A binder to this site on the PAAR repeat-containing protein from Massilia faces a mixed chemical problem. Short strands and loops present small apolar side chains and exposed backbone among charged residues, so covering the apolar surface risks burying polar groups without a partner. The binder here is a nanobody. All structures and outcomes come from computation, not from measurement.

Target sequence: MRRHHITLGARTTADGVVTSASSAMSIDGARIALEGDEVSCHGCGATGAIVCTGPRTPERHDGRLVALENDLCACNCATPPRLLPIQRVRYQTVAQDAA

Starting nanobody: EVQLLESGGGEVQPGGSLRLSCAASGFTLSGHLNSWYRQAPGKQREWVSTIFPSGITSYAESVKGRFTISRDNAKNTLYLQMSSLRAEDTAVYYCAAADIDLFDYSYNWAQLLKYWGQGTLVTVKP

The two are predicted to dock like this:
């Protein structure tokens, strides 16, 4: 199973947008997002933060985990939205189904 | 037994400051996500701030620059320092803790936010 890196501008399952990406590393001009980076969540109308969960190689930048496809948005939604990648160049291969 | 106990709420004038505390017992805060939420009368519960096990902090846009989350690991206590308070900050404030397993998926708040306090009331008077 591939889990693609999340970058600035990535969307969520609740029509949210990743609005900060605190790493120095970029993919196609968009910086890679890390745990705690901000999400503007249109589903609940509030700002949220990236929560890293699920199988991964624990790659870190500045002590913060690199955000991956299907990581969660901690916001006001009753069900935490999942992050959706906008690039398909960089990913981790992880065990088993993400869902 | 696991508990989170909030304190430090009260009445304050606009522009004032308060420090909320959340004492944890039965588990160690530093191994969890620690968050503050608030709920105003007649409104849905609102995320305020999170401190991660790494020490990184995140804030809702409505409180950024005015509120500071911190944790004292020796006292096993979470704090929220609130300043420049406004009438819209009036709410019951709750602390919560989440046990995140990087090798197991958790897709709903019931599995993620396992522990909640009973809340402390903050009232900002006109």
């Amino acid at each position: 199973m591939r889990r693609h890196h999340i970058t600035l501008g990535a969307r969520t399952t609740a029509d949210g947008v990743v609005t900060s990406a605190s790493s120095a590393m970029s993919i196609d001009g968009a910086r890679i997002a890390l745990e705690g980076d901000e999400v503007s969540c249109h589903g609940c109308g509030a700002t949220g933060a990236i929560v890293c969960t699920g199988p991964r190689t624990p790659e870190r930048h500045d002590g913060r985990l690199v955000a991956l496809e299907n990581d969660l948005c901690a916001c006001n939604c009753a069900t935490p939205p999942r992050l959706l990648p906008i690039q398909r160049v960089r990913y981790q291969t992880v065990a088993q189904d993400a869902a | 037994e696991v508990q989170l106990l909030e304190s430090g709420g009260g009445e304050v004038q606009p522009g004032g400051s308060l420090r909320l505390s959340c004492a944890a017992s039965g588990f160690t805060l530093s191994g969890h996500l620690n968050s503050w939420y608030r709920q105003a009368p007649g409104k849905q519960r609102e995320w305020v701030s999170t401190i991660f096990p790494s020490g990184i902090t995140s804030y809702a846009e409505s409180v950024k620059g005015r509120f500071t989350i911190s944790r004292d690991n020796a006292k096993n206590t979470l704090y929220l320092q609130m300043s420049s308070l406004r009438a819209e900050d009036t709410a019951v404030y709750y602390c919560a803790a989440a046990d995140i397993d990087l090798f197991d998926y958790s897709y709903n708040w019931a599995q993620l936010l396992k522990y909640w306090g009973q809340g402390t009331l903050v009232t900002v008077k006109p």

Numbering is sequential along each chain, not by an antibody scheme. Each candidate is made from, and compared with, the best design so far, called the template. Residues belong to the nanobody unless assigned to the target.

## Candidate 1

With proline in place of Ile100 and Ser106, and threonine in place of Phe103, the candidate scores above the starting design and becomes the template. In CDR3, positions 100 and 103 give up marginal contacts, while Pro106 gains packing against target Thr53. Tyr105 acquires a hydrogen bond to the target backbone and Leu102 loses one. The prolines may restrain the loop, although no mutation is isolated.

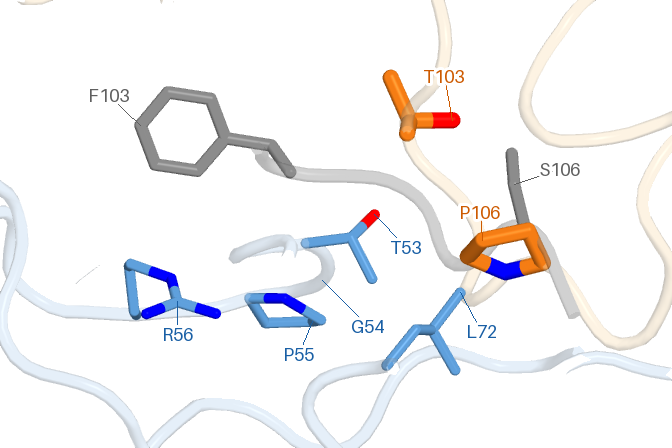
Thr103 and Pro106 (orange) and the old side chains (gray), with target Thr53, Gly54 and Pro55 (blue). Only one of the repeated predictions is pictured each time, with dashes for its possible hydrogen bonds; the discussion ignores those that don't recur across predictions.

## Candidate 2

Alanine in place of Ser58, with serine in place of Asn108, scores level with the template, which is kept. Position 58 loses its hydrogen bond to the backbone of target Gly36, suggesting that this bond is dispensable. Position 108 stays peripheral.

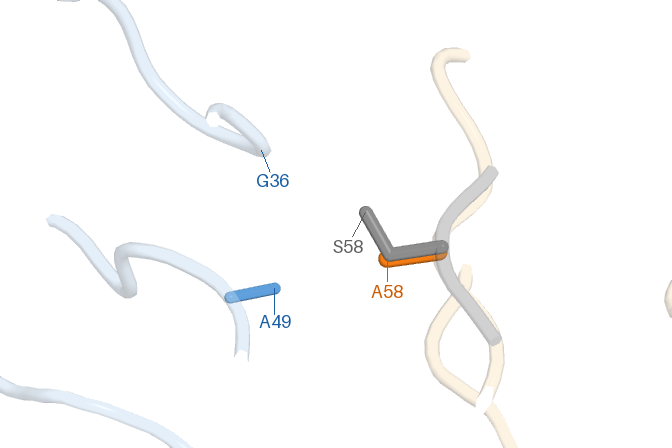
Alanine in place of Ser58, with target Gly36 and Ala49.

## Candidate 3

Aspartate in place of Phe52 and lysine in place of Pro106 together score far below the template. No reliable pose emerges. Phe52 had covered target Glu35, Gly36, Ile50 and Val51, where a carboxylate would plausibly sacrifice apolar packing and meet a like charge. The lysine may also contribute.

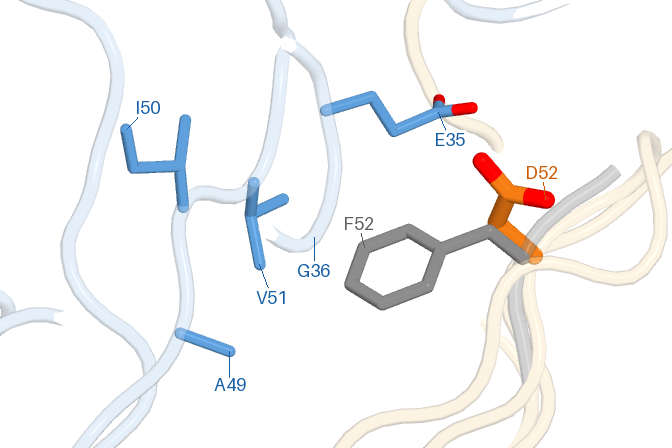
Aspartate in place of Phe52, overlaid on the template pose with target Glu35 and Val51.

## Candidate 4

This candidate has histidine in place of Ser54 and Tyr105, and tryptophan in place of Ile56, and scores below the template. His54 trades a hydrogen bond to target Glu35 for one to target Arg60, and Trp56 still meets target Arg64. The likelier cost is at His105, which loses the tyrosine's contacts with target Thr53, Asn70 and Arg82.

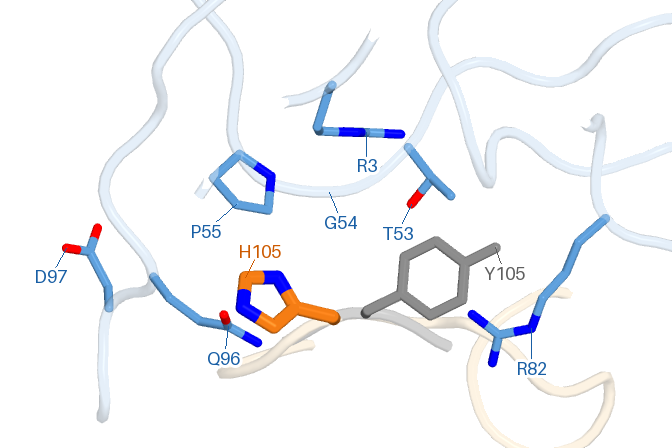
Histidine in place of Tyr105, with target Thr53, Arg82 and Asp97.

## Candidate 5

Glycine in place of Thr103, combined with serine in place of Tyr105, scores below the template. Neither new residue holds a contact, the nanobody shifts, and Lys64 loses its salt bridge to target Glu38. Removing the aromatic ring while adding flexibility probably loosens CDR3.

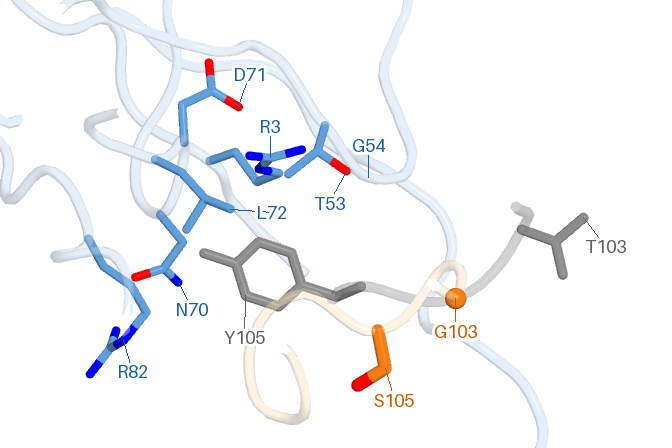
The new Ser105 and Gly103, with target Thr53, Asn70 and Arg82.

## Candidate 6

With glutamine in place of Ile56, histidine in place of Thr103 and serine in place of Trp109, the candidate scores below the template. Trp109 had rested on target Ala74, Thr79 and Pro80 and hydrogen-bonded to the backbone of target Cys77 and Ala78. Serine does neither, and the pose moves. A new Gln56 hydrogen bond and His103 packing apparently cannot compensate.

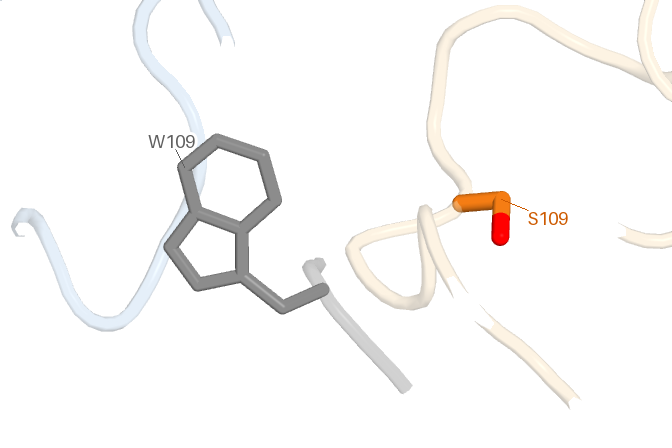
Serine in place of Trp109, with the old binder overlaid on the new pose.

## Candidate 7

Threonine in place of Ile56 and alanine in place of Ser58 score above the template, and both are carried forward. Thr56 keeps the packing against target Arg64, while Ala58 again forgoes the serine's hydrogen bond. Tyr105 now bonds to target Arg3, and Leu102 regains its backbone bond to target Gly54. Since Ala58 appeared neutral in candidate 2, threonine is the likelier cause, perhaps because its polarity suits a charged neighbour.

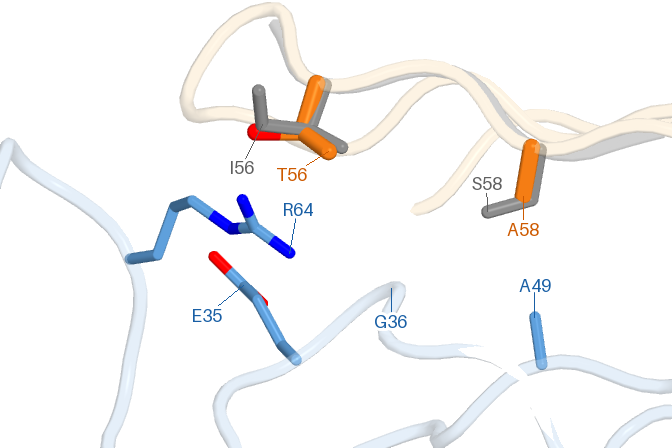
The new Thr56 and Ala58, with target Gly36, Ala49 and Arg64.

## Candidate 8

A candidate with glutamate in place of Leu102, tyrosine in place of Thr103 and threonine in place of Asn108 scores about the same as the template, which stays. Position 102 loses its bond to target Gly54, but backbone bonds to target Thr53 appear nearby, possibly an even exchange.

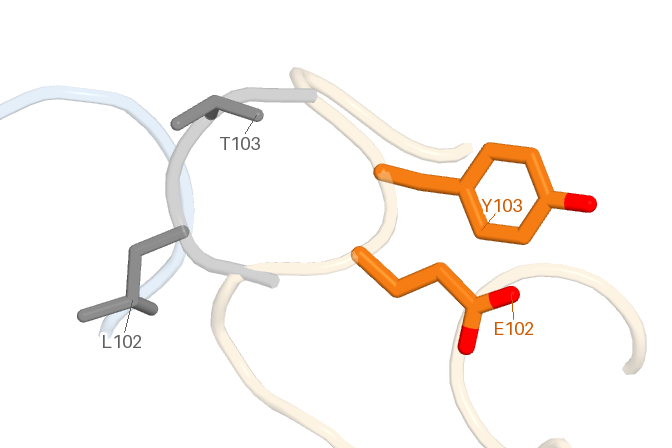
The new Tyr103 and Glu102, with the old binder overlaid on the new pose.

## Candidate 9

Histidine in place of Phe52, phenylalanine in place of Ala58 and tryptophan in place of Thr103 score far below the template. The complex cannot be modelled confidently. A more polar ring against target Val51, or crowding where Ala58 and Thr103 had only grazed the target, could be responsible.

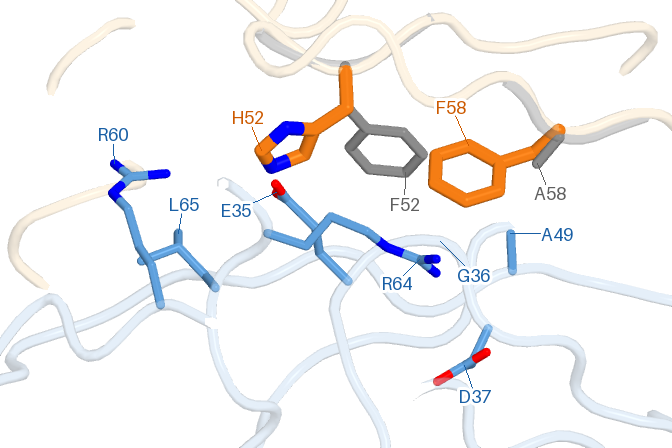
The new His52 and Phe58, overlaid on the template pose with target Glu35, Gly36 and Ala49.

## Candidate 10

With aspartate in place of Ser54 and phenylalanine in place of Tyr107, the candidate scores far below the template. Its placement is uncertain. Ser54 had hydrogen-bonded to target Glu35, whereas Tyr107 made little contact, so repulsion between carboxylates is a reasonable but untested explanation.

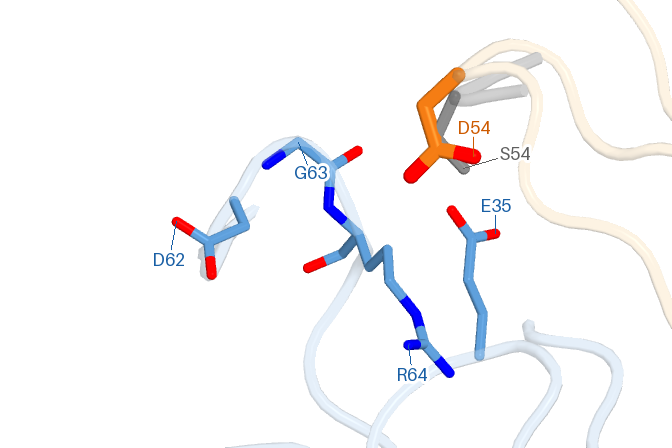
Aspartate in place of Ser54, overlaid on the template pose with target Glu35, Asp62 and Arg64.

## Candidate 11

Valine in place of Thr56, paired with phenylalanine in place of Asn108, scores below the template. Valine still meets target Arg64, and Phe108 finds no steady partner. The pose shifts, separating Tyr105 from target Arg3. The contacts do not reveal whether the missing hydroxyl or the added ring causes this.

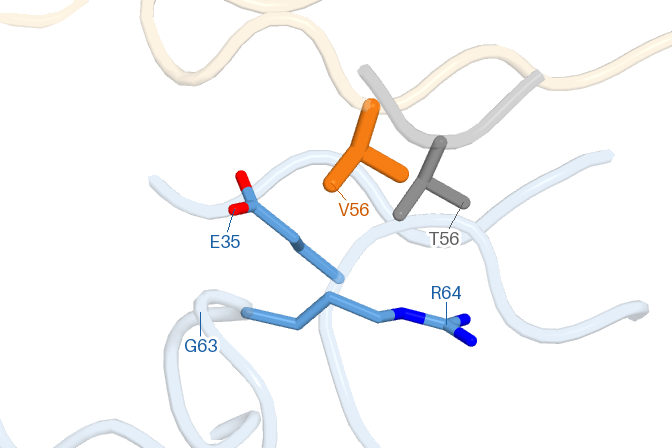
Valine in place of Thr56, with target Glu35 and Arg64.

## Candidate 12

The candidate with histidine in place of Tyr105 and valine in place of Trp109 scores below the template. His105 loses the packing on target Met1, Arg3, Gly54 and Pro55, and Val109 only brushes target Pro80 in a shifted pose. Both replacements seem too small to span the surfaces previously covered.

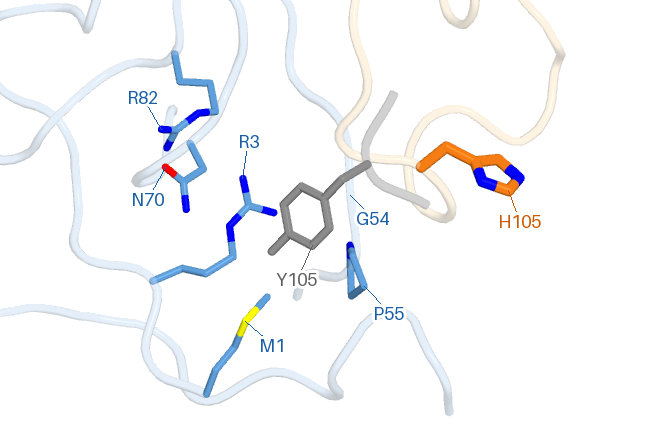
Histidine in place of Tyr105, with target Met1, Arg3, Gly54 and Pro55.

## Candidate 13

Phenylalanine in place of Asp104 and arginine in place of Trp109 score far below the template. No dependable pose is found. A flexible cation is probably a poor substitute for an indole against target Ala74 and Pro80, and Phe104 may disturb the backbone bond that Asp104 made with target Gly54.

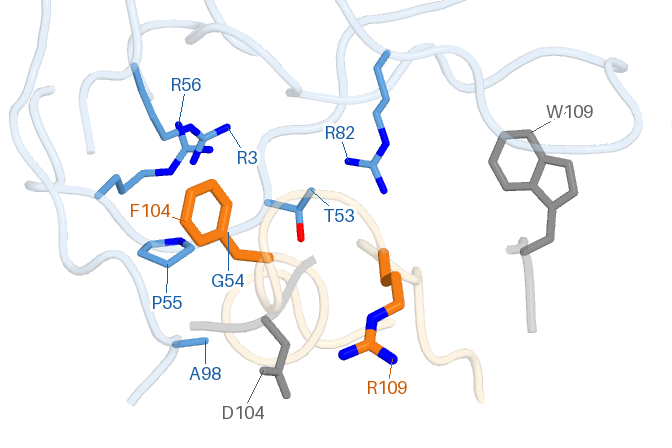
The new Arg109 and Phe104, overlaid on the template pose with target Gly54 and Arg82.

## Candidate 14

With glutamine in place of Thr56, leucine in place of Asn108 and tyrosine in place of Trp109, the candidate scores far below the template. It too lacks a credible pose. Tyrosine may fail to reproduce the indole's shape and hydrogen-bond geometry, although the accompanying mutations prevent a firm attribution.

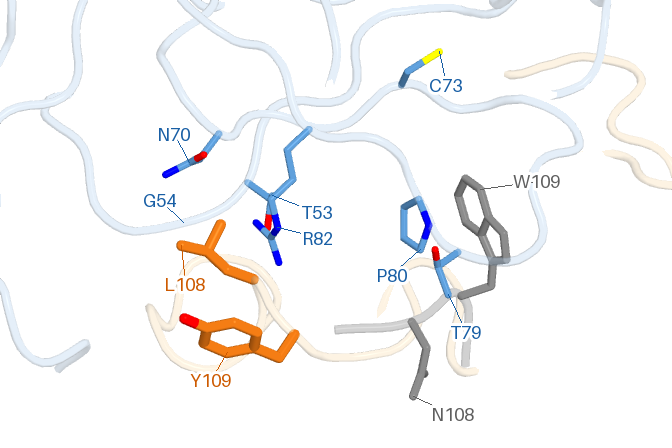
The new Tyr109 and Leu108, overlaid on the template pose with target Thr79 and Pro80.

## Candidate 15

Glycine in place of Leu102, with tyrosine in place of Thr103, scores below the template. The backbone bond to target Gly54 passes from position 102 to 103. Because candidate 8 tolerates Tyr103 alongside Glu102, glycine's flexibility is the more plausible liability.

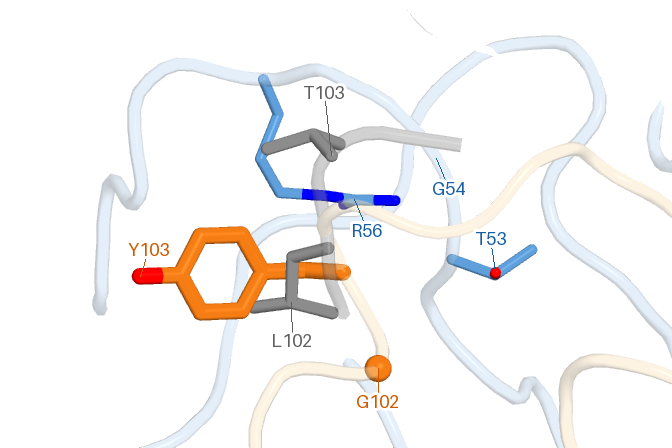
The new Tyr103 and Gly102 near target Thr53 and Gly54, with the old binder overlaid on the new pose.

## Candidate 16

Threonine in place of both Pro53 and Pro106 scores far above the template, and this candidate replaces it. The mutated positions' contacts do not explain the gain: nanobody position 53 still has no steady partner, and Thr106 lies against target Thr53 and Leu72 as proline did. Nearby, Asp101 takes over from Leu102 in bonding to target Gly54, and Leu102 settles against target Thr53. Removing the prolines may let the loops fit better.

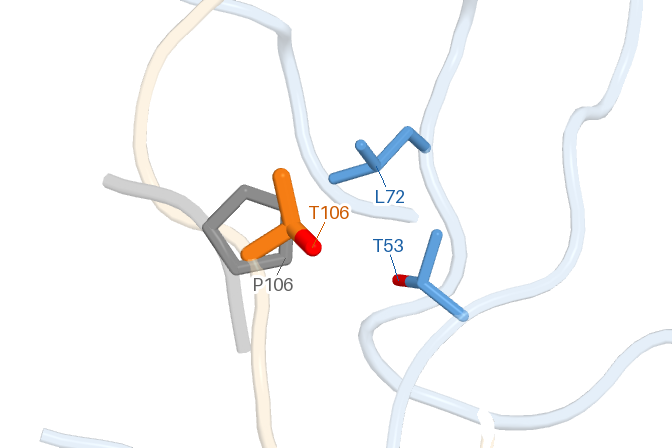
Threonine in place of Pro106, with target Thr53 and Leu72.

## Candidate 17

This candidate carries tyrosine in place of Ser54 and Thr106, and glutamine in place of Thr103, and scores below the template. Tyr54 reaches target Arg60, and Gln103 remains marginal. Position 106 loses target Leu72, Leu102 loses target Leu65, and Tyr105 loses target Arg3. These packing losses may outweigh the hydrogen bonds gained elsewhere.

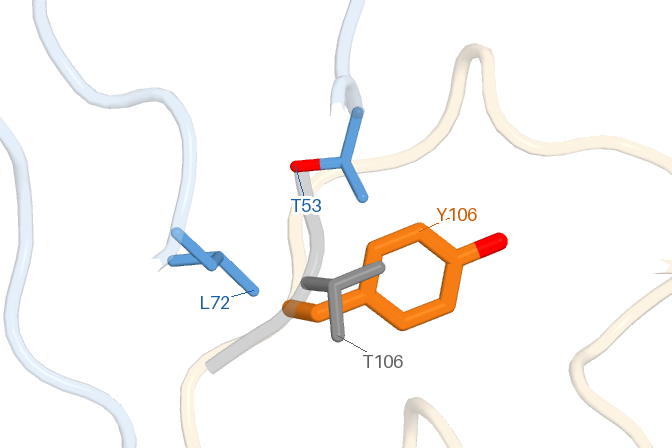
Tyrosine in place of Thr106, with target Thr53 and Leu72.

## Candidate 18

Phenylalanine in place of Tyr105, proline in place of Thr106 and glutamate in place of Tyr107 score below the template. Phe105 still covers target Arg3, Gly54 and Pro55, and Pro106 keeps the threonine's partners. However, the tyrosines' hydrogen bonds to the backbone of target Gln96 and Ala99 disappear, suggesting that contact with the target's C-terminal tail contributes.

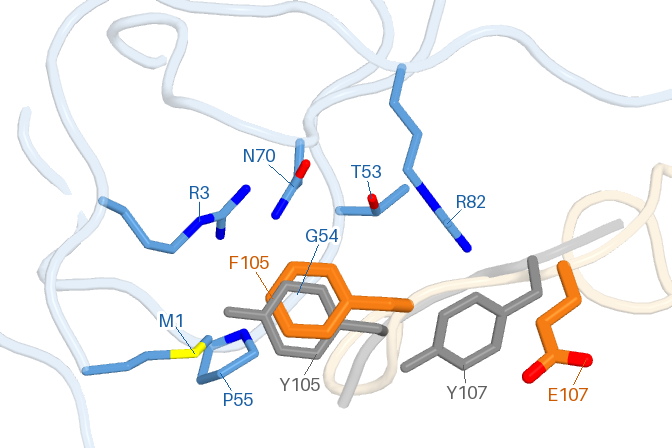
The new Phe105 and Glu107, with target Arg3, Gly54 and Pro55.

## What the predictions favor

Candidate 16 is the best design overall, scoring far above the start with a confidently predicted interface. Its mutated residues are Thr53, Thr56, Ala58, Pro100, Thr103 and Thr106.

Final sequence: EVQLLESGGGEVQPGGSLRLSCAASGFTLSGHLNSWYRQAPGKQREWVSTIFTSGTTAYAESVKGRFTISRDNAKNTLYLQMSSLRAEDTAVYYCAAADPDLTDYTYNWAQLLKYWGQGTLVTVKP

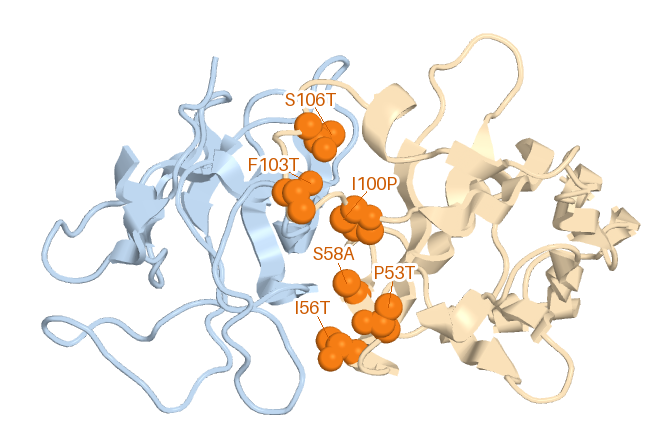
The final complex, with the target pale blue, the binder pale orange and side chains that differ from the start as orange spheres.

The predictions favor keeping three aromatic residues: Phe52 over target Gly36 and Val51, Tyr105 between target Arg3, Pro55 and the tail, and Trp109 along target Ala74 to Pro80. Every candidate replacing one scores lower, although always with other mutations present. Leu33, Trp47, Leu112 and the Lys64 salt bridge also line the modelled interface but are never varied.

Around these, the predictions favor compact, uncharged side chains, namely threonine at nanobody positions 53, 56 and 106 and serine or alanine at 58, with a CDR3 backbone able to pair with target Gly54. With the same caution about combined mutations, they argue against aspartate at 52 or 54 near target Glu35, bulky residues at 58, 106 or 108, and glycine at 102 or 103.